The target is a universal stress protein family protein.

Target sequence: MSGTIVVGYIPSPEGVAAFERAKNEAVLRAESLVVVNSGESGNFAKPSFAKAQDLEAIESELTEAGLKHEVVQPTTNGTPAEEILRVVADRDADLLVIGLRRRSPVGKLFMGSTAQQLLLDAPCSVLAVKAPERT

Starting minibinder: MLKVSLEEYEEFIRLMLFIFQNGEDSELYEDFREFRQKLEYTPGDQEITADVSFDMDEGVFFVEKEFN

This is the structural model for those sequences.
């Protein structure tokens, strides 16, 4: 019986970092991976909403890694955190992987409300990763 | 692992995230270390069991938890 890892994905450096880490964890643990892409409603040009080609690349990469997987792109009225938490609960995940944005050039302290809610409310362990400082 | 109230858990997560995000420039690092130590000795209500670890060089922040 294998467990399930959920990763919150957006097409950004931190979202890619989260995905890569979650893929590696799933391989190491011999677990299934559920990729959740929850964009903000109402704007197709939003950076957080993954394009079909991005999702196709993810599917191909996971298939090539030999991972049992699922890709979910919720379209309901919930916030990204609510939708991710719902998937974590529905799939009985034992790990949630998320990306953290780099510190804002304007301020020091701010952590995105989505990441904070996930860290506080997830019913399982949470692994958060920063994007690398690659140019 | 620490056994703490939900309020203490939230404060702990926020403080540890602050250190993780701000790194070497955190003026409150020593205060955060003392805060964590205080929770180990005299925790409030024990609503959650949790631990936090992070690696600044790898950019990884891990929360392990269990609700009581």
């Amino acid at each position: 019986m294998s467990g399930t890892i959920v990763v919150g994905y957006i097409p950004s450096p931190e979202g890619v970092a989260a995905f890569e880490r979650a893929k590696n964890e799933a391989v190491l643990r011999a677990e299934s991976l559920v990729v959740v892409n929850s964009g903000e409603s109402g704007n197709f040009a939003k950076p957080s909403f993954a394009k079909a080609q991005d999702l196709e690349a993810i599917e191909s990469e996971l298939t090539e890694a030999g991972l049992k997987h699922e890709v979910v792109q919720p379209t309901t009225n919930g916030t990204p955190a609510e939708e991710i938490l719902r998937v974590v609960a529905d799939r009985d995940a034992d790990l949630l992987v998320i990306g953290l944005r780099r510190r804002s050039p304007v301020g020091k302290l701010f952590m995105g409300s989505t990441a904070q809610q996930l860290l506080l409310d997830a019913p399982c362990s949470v692994l958060a990763v920063k994007a690398p400082e690659r140019t | 692992m620490l056994k703490v109230s939900l309020e203490e858990y939230e404060e702990f997560i926020r403080l540890m995230l602050f250190i993780f995000q701000n790194g070497e420039d955190s003026e409150l690092y020593e205060d955060f270390r003392e805060f964590r130590q205080k929770l180990e000795y005299t925790p409030g209500d024990q609503e959650i069991t949790a631990d936090v670890s992070f690696d600044m060089d790898e950019g990884v922040f891990f929360v392990e938890k269990e609700f009581n």

All structures and outcomes here are computed predictions, untested by experiment.

## Design 1: F18K and N22A

Q: What happens to binding with F18K and N22A?

A: It likely goes up. Both sit in the binder's first helix. Position 18 has no steady target contact before or after, and A22 gives up N22's packing against target K108. Elsewhere, binder M56 and K65 gain backbone hydrogen bonds to target K130 and S125. These may help, but neither change can take individual credit. This design becomes the baseline.

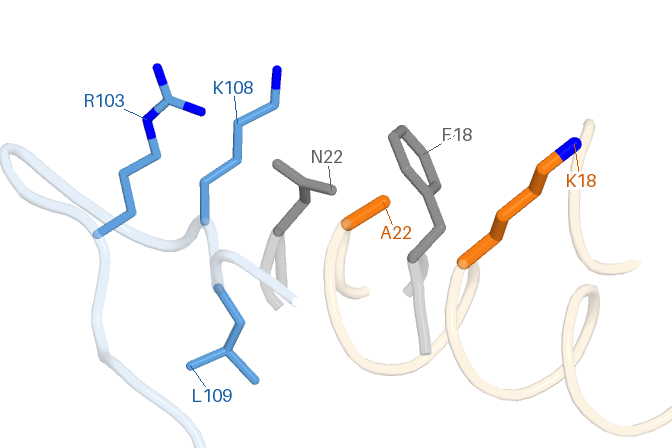
F18K and N22A near target R103, K108 and L109, with old side chains gray, new ones orange and target residues blue. Dashes in these pictures mark polar contacts in a single prediction; the text follows the consensus of the predictions, so the two can differ.

## Design 2: L17E and F61Y

Q: Is binding preserved, improved or reduced following L17E and F61Y?

A: Greatly reduced, the prediction says. Binder L17, in the first helix, and F61, in the fourth strand, both pack against target L119. Neither replacement does: E17 hydrogen-bonds to target Q116, while Y61 lies against target L100, L109 and K130. Polar groups probably suit this greasy patch poorly. The baseline stays.

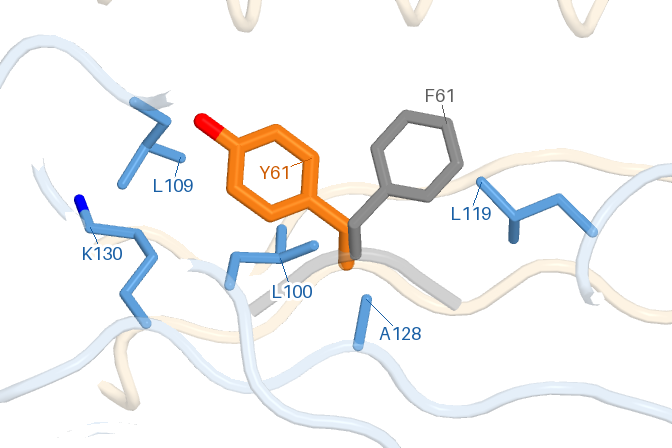
F61Y with target L100, L109, L119, A128 and K130.

## Design 3: E24K

Q: How does E24K alter the way the binder recognises the target?

A: Predicted recognition is essentially unchanged. This binder loop position makes no steady target contact with either charge, which may be why the reversal is tolerated. The baseline keeps E24.

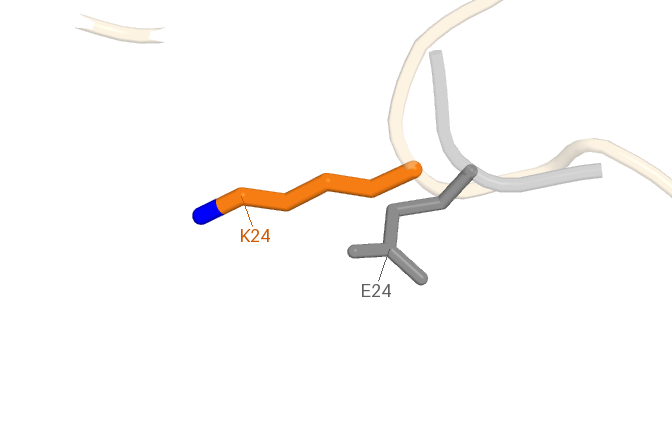
E24K, with no target residue close enough to draw.

## Design 4: Y41F

Q: What does Y41F do to binding?

A: It likely stays put. The change removes a hydroxyl from the binder's second strand, where neither ring steadily touches the target. Binder M56 loses its hydrogen bond to target K130 at no evident cost. Y41 stays.

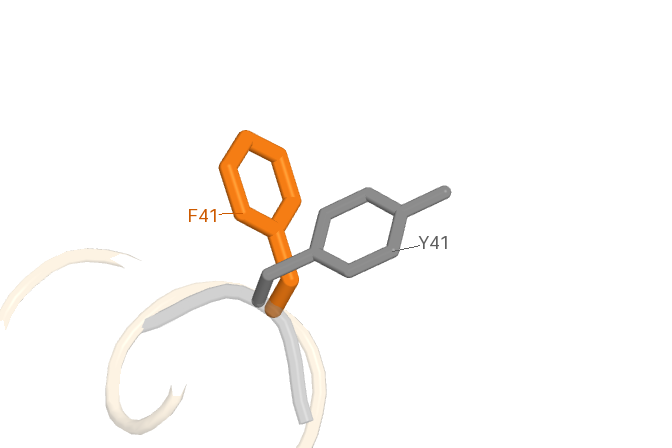
Y41F, with no target residue near enough to show.

## Design 5: E24D

Q: Does E24D preserve, improve or reduce binding?

A: It reduces predicted binding. Aspartate keeps the charge on a shorter side chain and, like glutamate, has no steady target contact. Elsewhere, binder R14 loses its hydrogen bond to target Q116, and binder F61 comes off target L119 as binder I13 and M16 settle onto it. The contacts don't explain why this loop change matters when E24K does not. It is dropped.

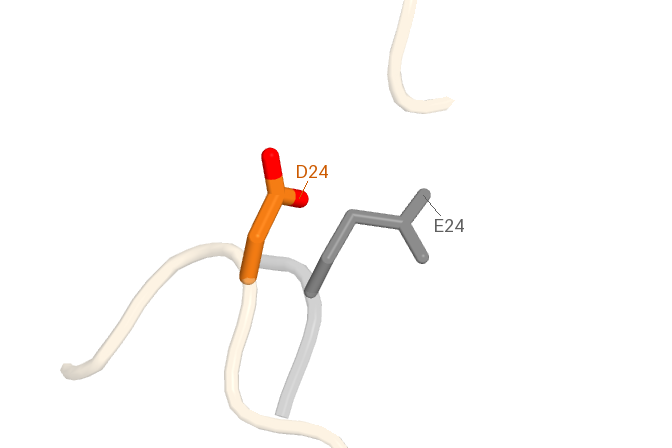
E24D with the old binder laid onto the new pose and no target residue close enough to draw.

## Design 6: V60Y and F67V

Q: How do V60Y and F67V affect recognition?

A: It worsens in the prediction. Both are in the binder's fourth strand. Y60 packs against target L127 and V129, which valine only grazes, while V67 loses most of F67's contact with target P123. Either added bulk at 60 or the missing ring at 67 could be responsible. Neither change is kept.

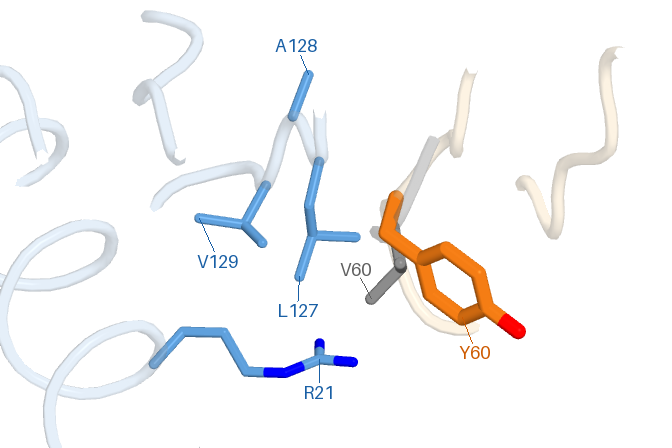
V60Y with target R21, L127, A128 and V129.

## Design 7: F62L and E64A

Q: What happens to binding with F62L and E64A?

A: It likely falls sharply. Binder F62 lies across target S125, V126 and L127, but the smaller leucine holds only L127. Further along the same binder strand, position 64 just brushes target S125 before and after. Losing the broad aromatic face is the likelier cause, though the changes are not tested separately. The baseline stands.

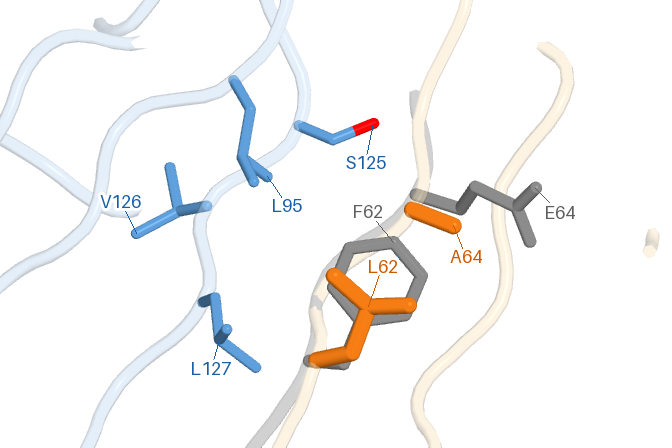
F62L and E64A with target L95, S125, V126 and L127.

## Design 8: L17W and V63M

Q: Is binding preserved, improved or reduced following L17W and V63M?

A: Predicted binding is much reduced. In the binder's helix, W17 keeps target M111 and reaches L100, L109 and F110, but leaves L119. In the strand, M63 keeps the backbone hydrogen bond to target V126 and packs against it, while binder F62 loses its own contact there. The larger side chains may disturb an already close fit. Both are discarded.

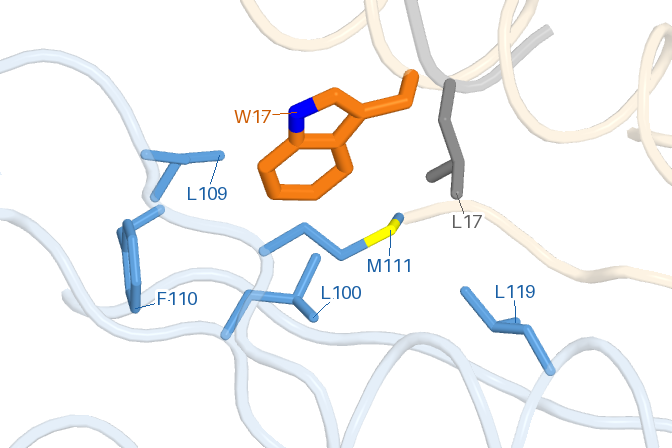
L17W with target L100, L109, F110, M111 and L119.

## Design 9: I13L

Q: How does I13L alter recognition?

A: It is predicted to worsen. Binder I13, in the first helix, packs against target L120. Leucine, the same size but differently branched, touches both L119 and L120. The contacts offer no clear reason for the decline, though isoleucine's shape may fit better. I13 stays.

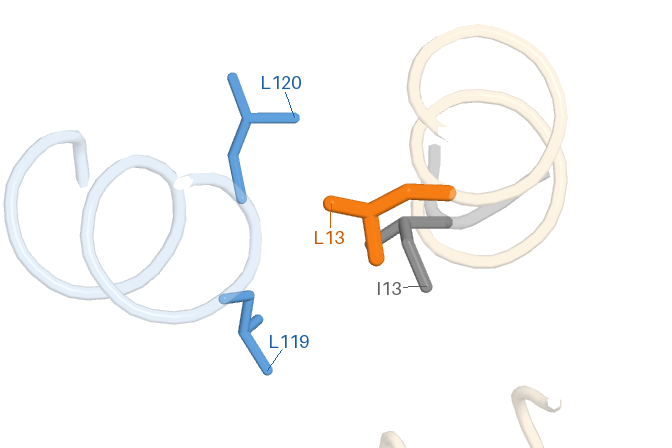
I13L with target L119 and L120.

## Design 10: Y9F and E10D

Q: What do Y9F and E10D do to binding?

A: It likely goes down. Both binder helix positions still pack against target L120, but F9 lacks the hydroxyl for Y9's hydrogen bond to the target L119 backbone. Binder Q21 also loses a hydrogen bond to the target L109 backbone. These losses or the shorter acid at 10 could contribute. The baseline is unchanged.

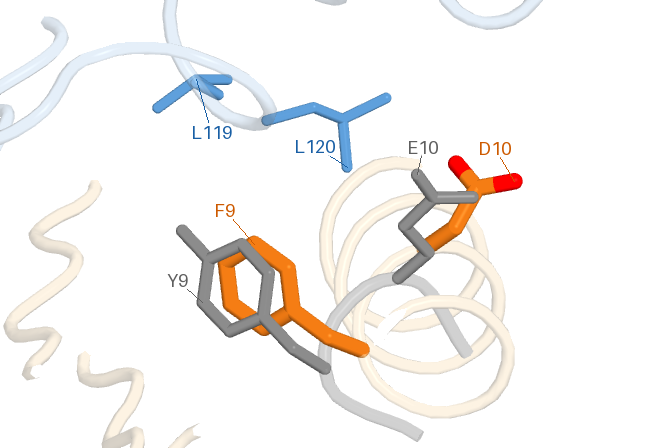
Y9F and E10D with target L119 and L120.

## Design 11: V60W

Q: Does V60W preserve, improve or reduce binding?

A: It reduces binding in the model. Like tyrosine earlier, tryptophan at binder position 60 packs against target L127 and V129. Meanwhile, binder R14, Q21 and M56 lose hydrogen bonds to the target. A large ring here seems to gain local contact at the expense of the wider fit. V60 stays.

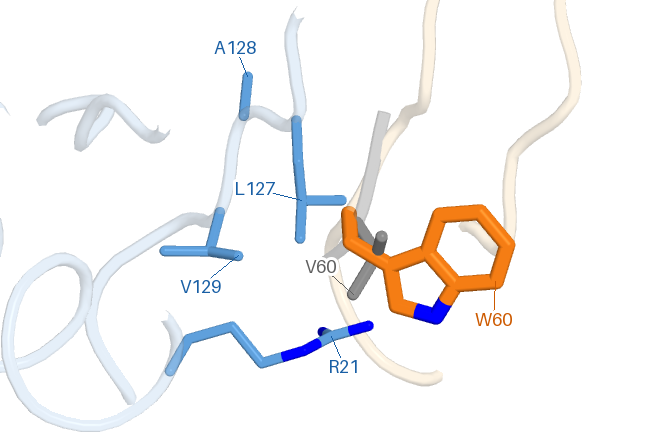
V60W with target R21, L127, A128 and V129.

## Design 12: G59W

Q: How does G59W affect recognition?

A: Predicted recognition worsens greatly. Binder G59, in the fourth strand, forms a backbone hydrogen bond with target K130. With tryptophan, the binder cannot be placed reliably on the target. Glycine's tiny size or unusual backbone freedom probably lets the strands meet here. The change is dropped.

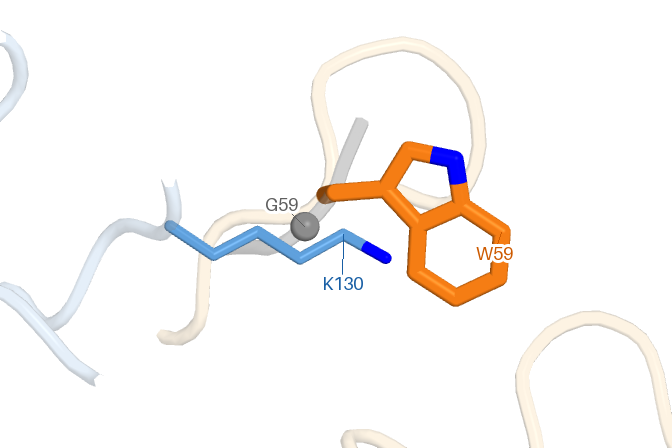
G59W with target K130.

## Design 13: P43K

Q: What happens to binding in the P43K variant?

A: It likely goes up. P43, in the binder's second strand, has no steady target contact, whereas the long, positively charged lysine forms a salt bridge with target D121. That pairing plausibly drives the gain. Binder R14 now packs against target Q116 instead of hydrogen-bonding to it, and binder K18 meets target L109. Binder Y9 loses its contacts with target L119 and L120, so they appear dispensable here. This is the new baseline.

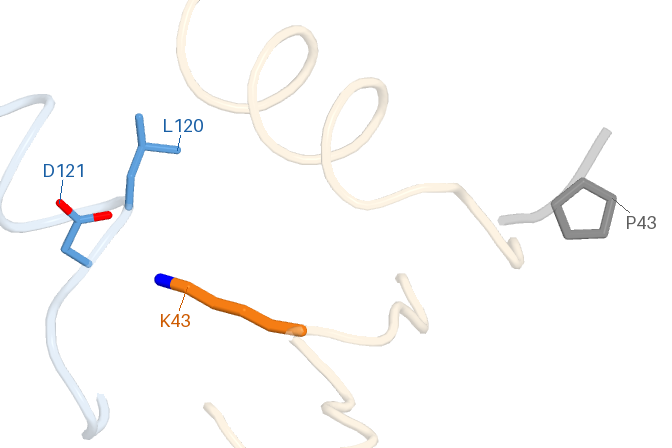
P43K with target L120 and D121, the old binder laid onto the new pose.

## Design 14: V60I

Q: Is binding preserved, improved or reduced following V60I?

A: Preserved, by prediction. Like valine, isoleucine at binder position 60 only skims target R21, L127, A128 and V129. A compact, branched side chain suits a strand and seems to fit where large rings cause trouble. The baseline keeps V60.

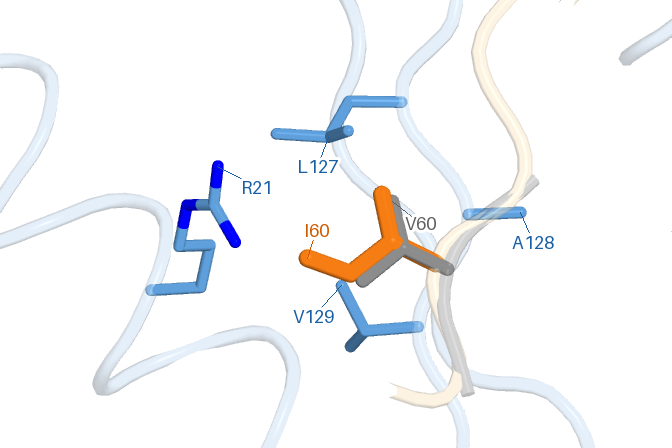
V60I with target R21, L127, A128 and V129.

## Design 15: F61I

Q: How does F61I alter recognition?

A: It is expected to worsen sharply. Binder I61 keeps the backbone hydrogen bond with target A128 but loses F61's packing against target L119. Binder K18 also comes off target L109. Being hydrophobic is apparently not enough, and the ring's reach and shape probably matter. F61 stays.

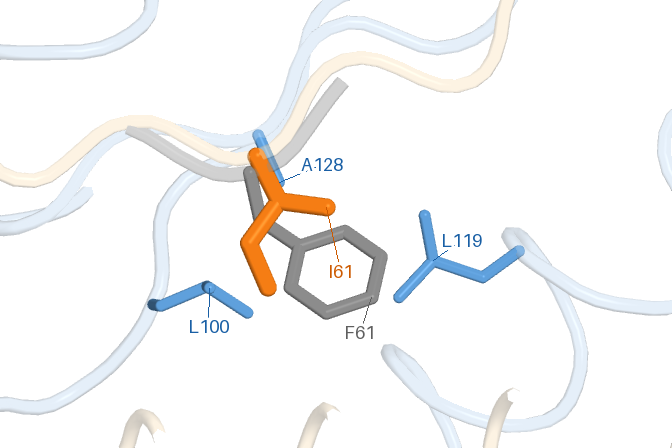
F61I with target L100, L119 and A128.

## Design 16: A22E

Q: What does A22E do to binding?

A: It likely stays about the same. A22, in the binder's first helix, has no steady target contact, and glutamate merely brushes target L109. The position seems too peripheral for the charge to matter. A22 remains.

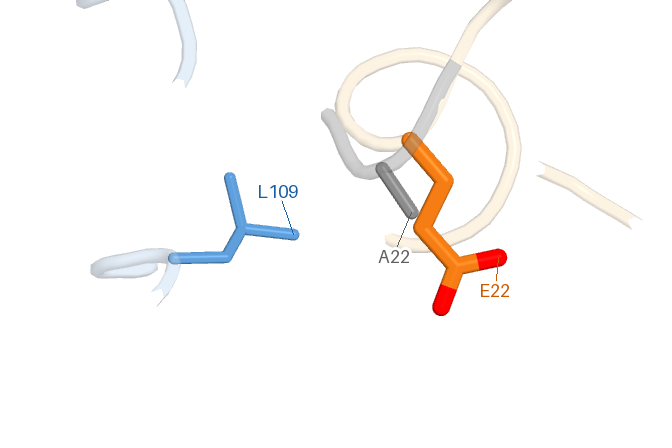
A22E with target L109.

## Design 17: I13P and F62P

Q: Do I13P and F62P preserve, improve or reduce binding?

A: They greatly reduce predicted binding. Binder P13 still touches target L120, but P62 keeps only target L127, losing S125 and V126. The whole binder shifts, and its L17 leaves target L119. Proline has a constrained backbone and no amide hydrogen, so it could distort the helix, the strand or both. Neither change is kept.

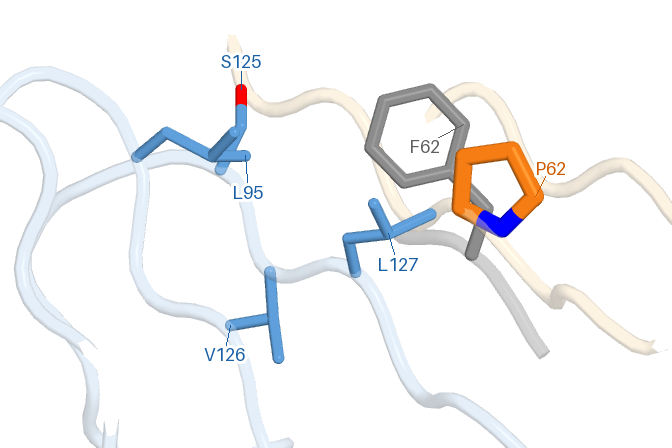
F62P with target L95, S125, V126 and L127.

## Design 18: E64D

Q: How does E64D affect recognition?

A: Predicted recognition is about the same. In the binder's fourth strand, aspartate hydrogen-bonds to target S125, which glutamate only grazes. The bond may do little more than replace one to water. The baseline keeps E64.

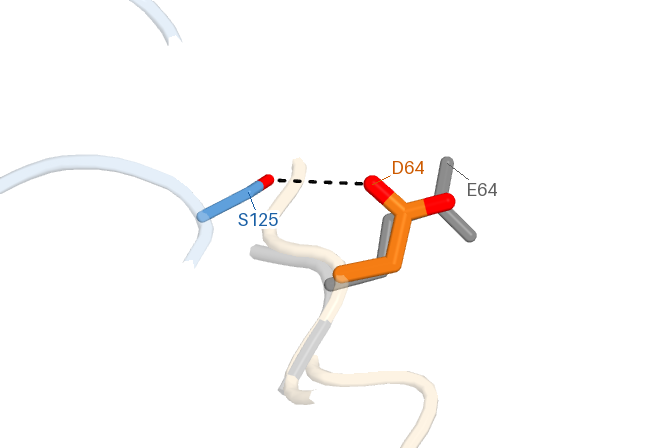
E64D with target S125.

## What this target wants

The best design overall is design 13, carrying F18K, N22A and P43K. Its interface is confidently modelled, and its predicted binding is far better than the starting design's.

Final sequence: MLKVSLEEYEEFIRLMLKIFQAGEDSELYEDFREFRQKLEYTKGDQEITADVSFDMDEGVFFVEKEFN

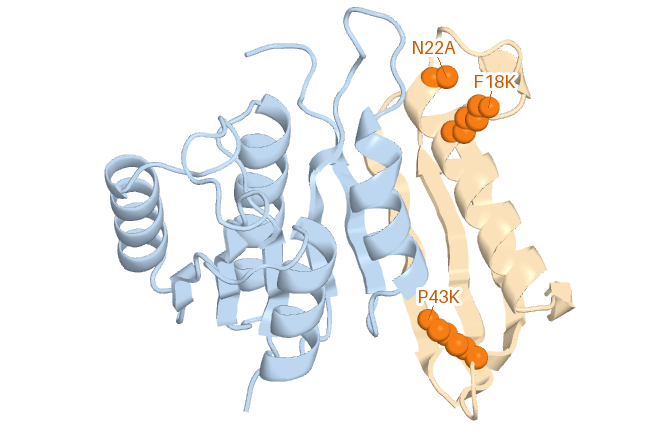
The final complex, with the target pale blue, the binder pale orange and side chains that differ from the start as orange spheres.

The predictions favor a binder strand paired with the target's S125 to K130 strand, through backbone hydrogen bonds from binder G59, F61, V63 and K65. They favor glycine at 59, compact valine or isoleucine at 60, and phenylalanine at 61 to reach target L119. Phenylalanines at 62 and 67 also look worth keeping, though they were only changed alongside other residues.

On the binder's helix, they favor I13 against target L120 and L17 against target M111 and L119, with binder F20 and Q21 holding the region around target L100, R101 and K130. At binder position 43, they favor a lysine that pairs with target D121.

The predictions argue against large rings at binder positions 59 and 60 and aspartate at 24. Less directly, they argue against charge or extra bulk at 17 and proline at 13 or 62. Extra contacts alone are a poor guide: several designs gain them and still lose predicted binding.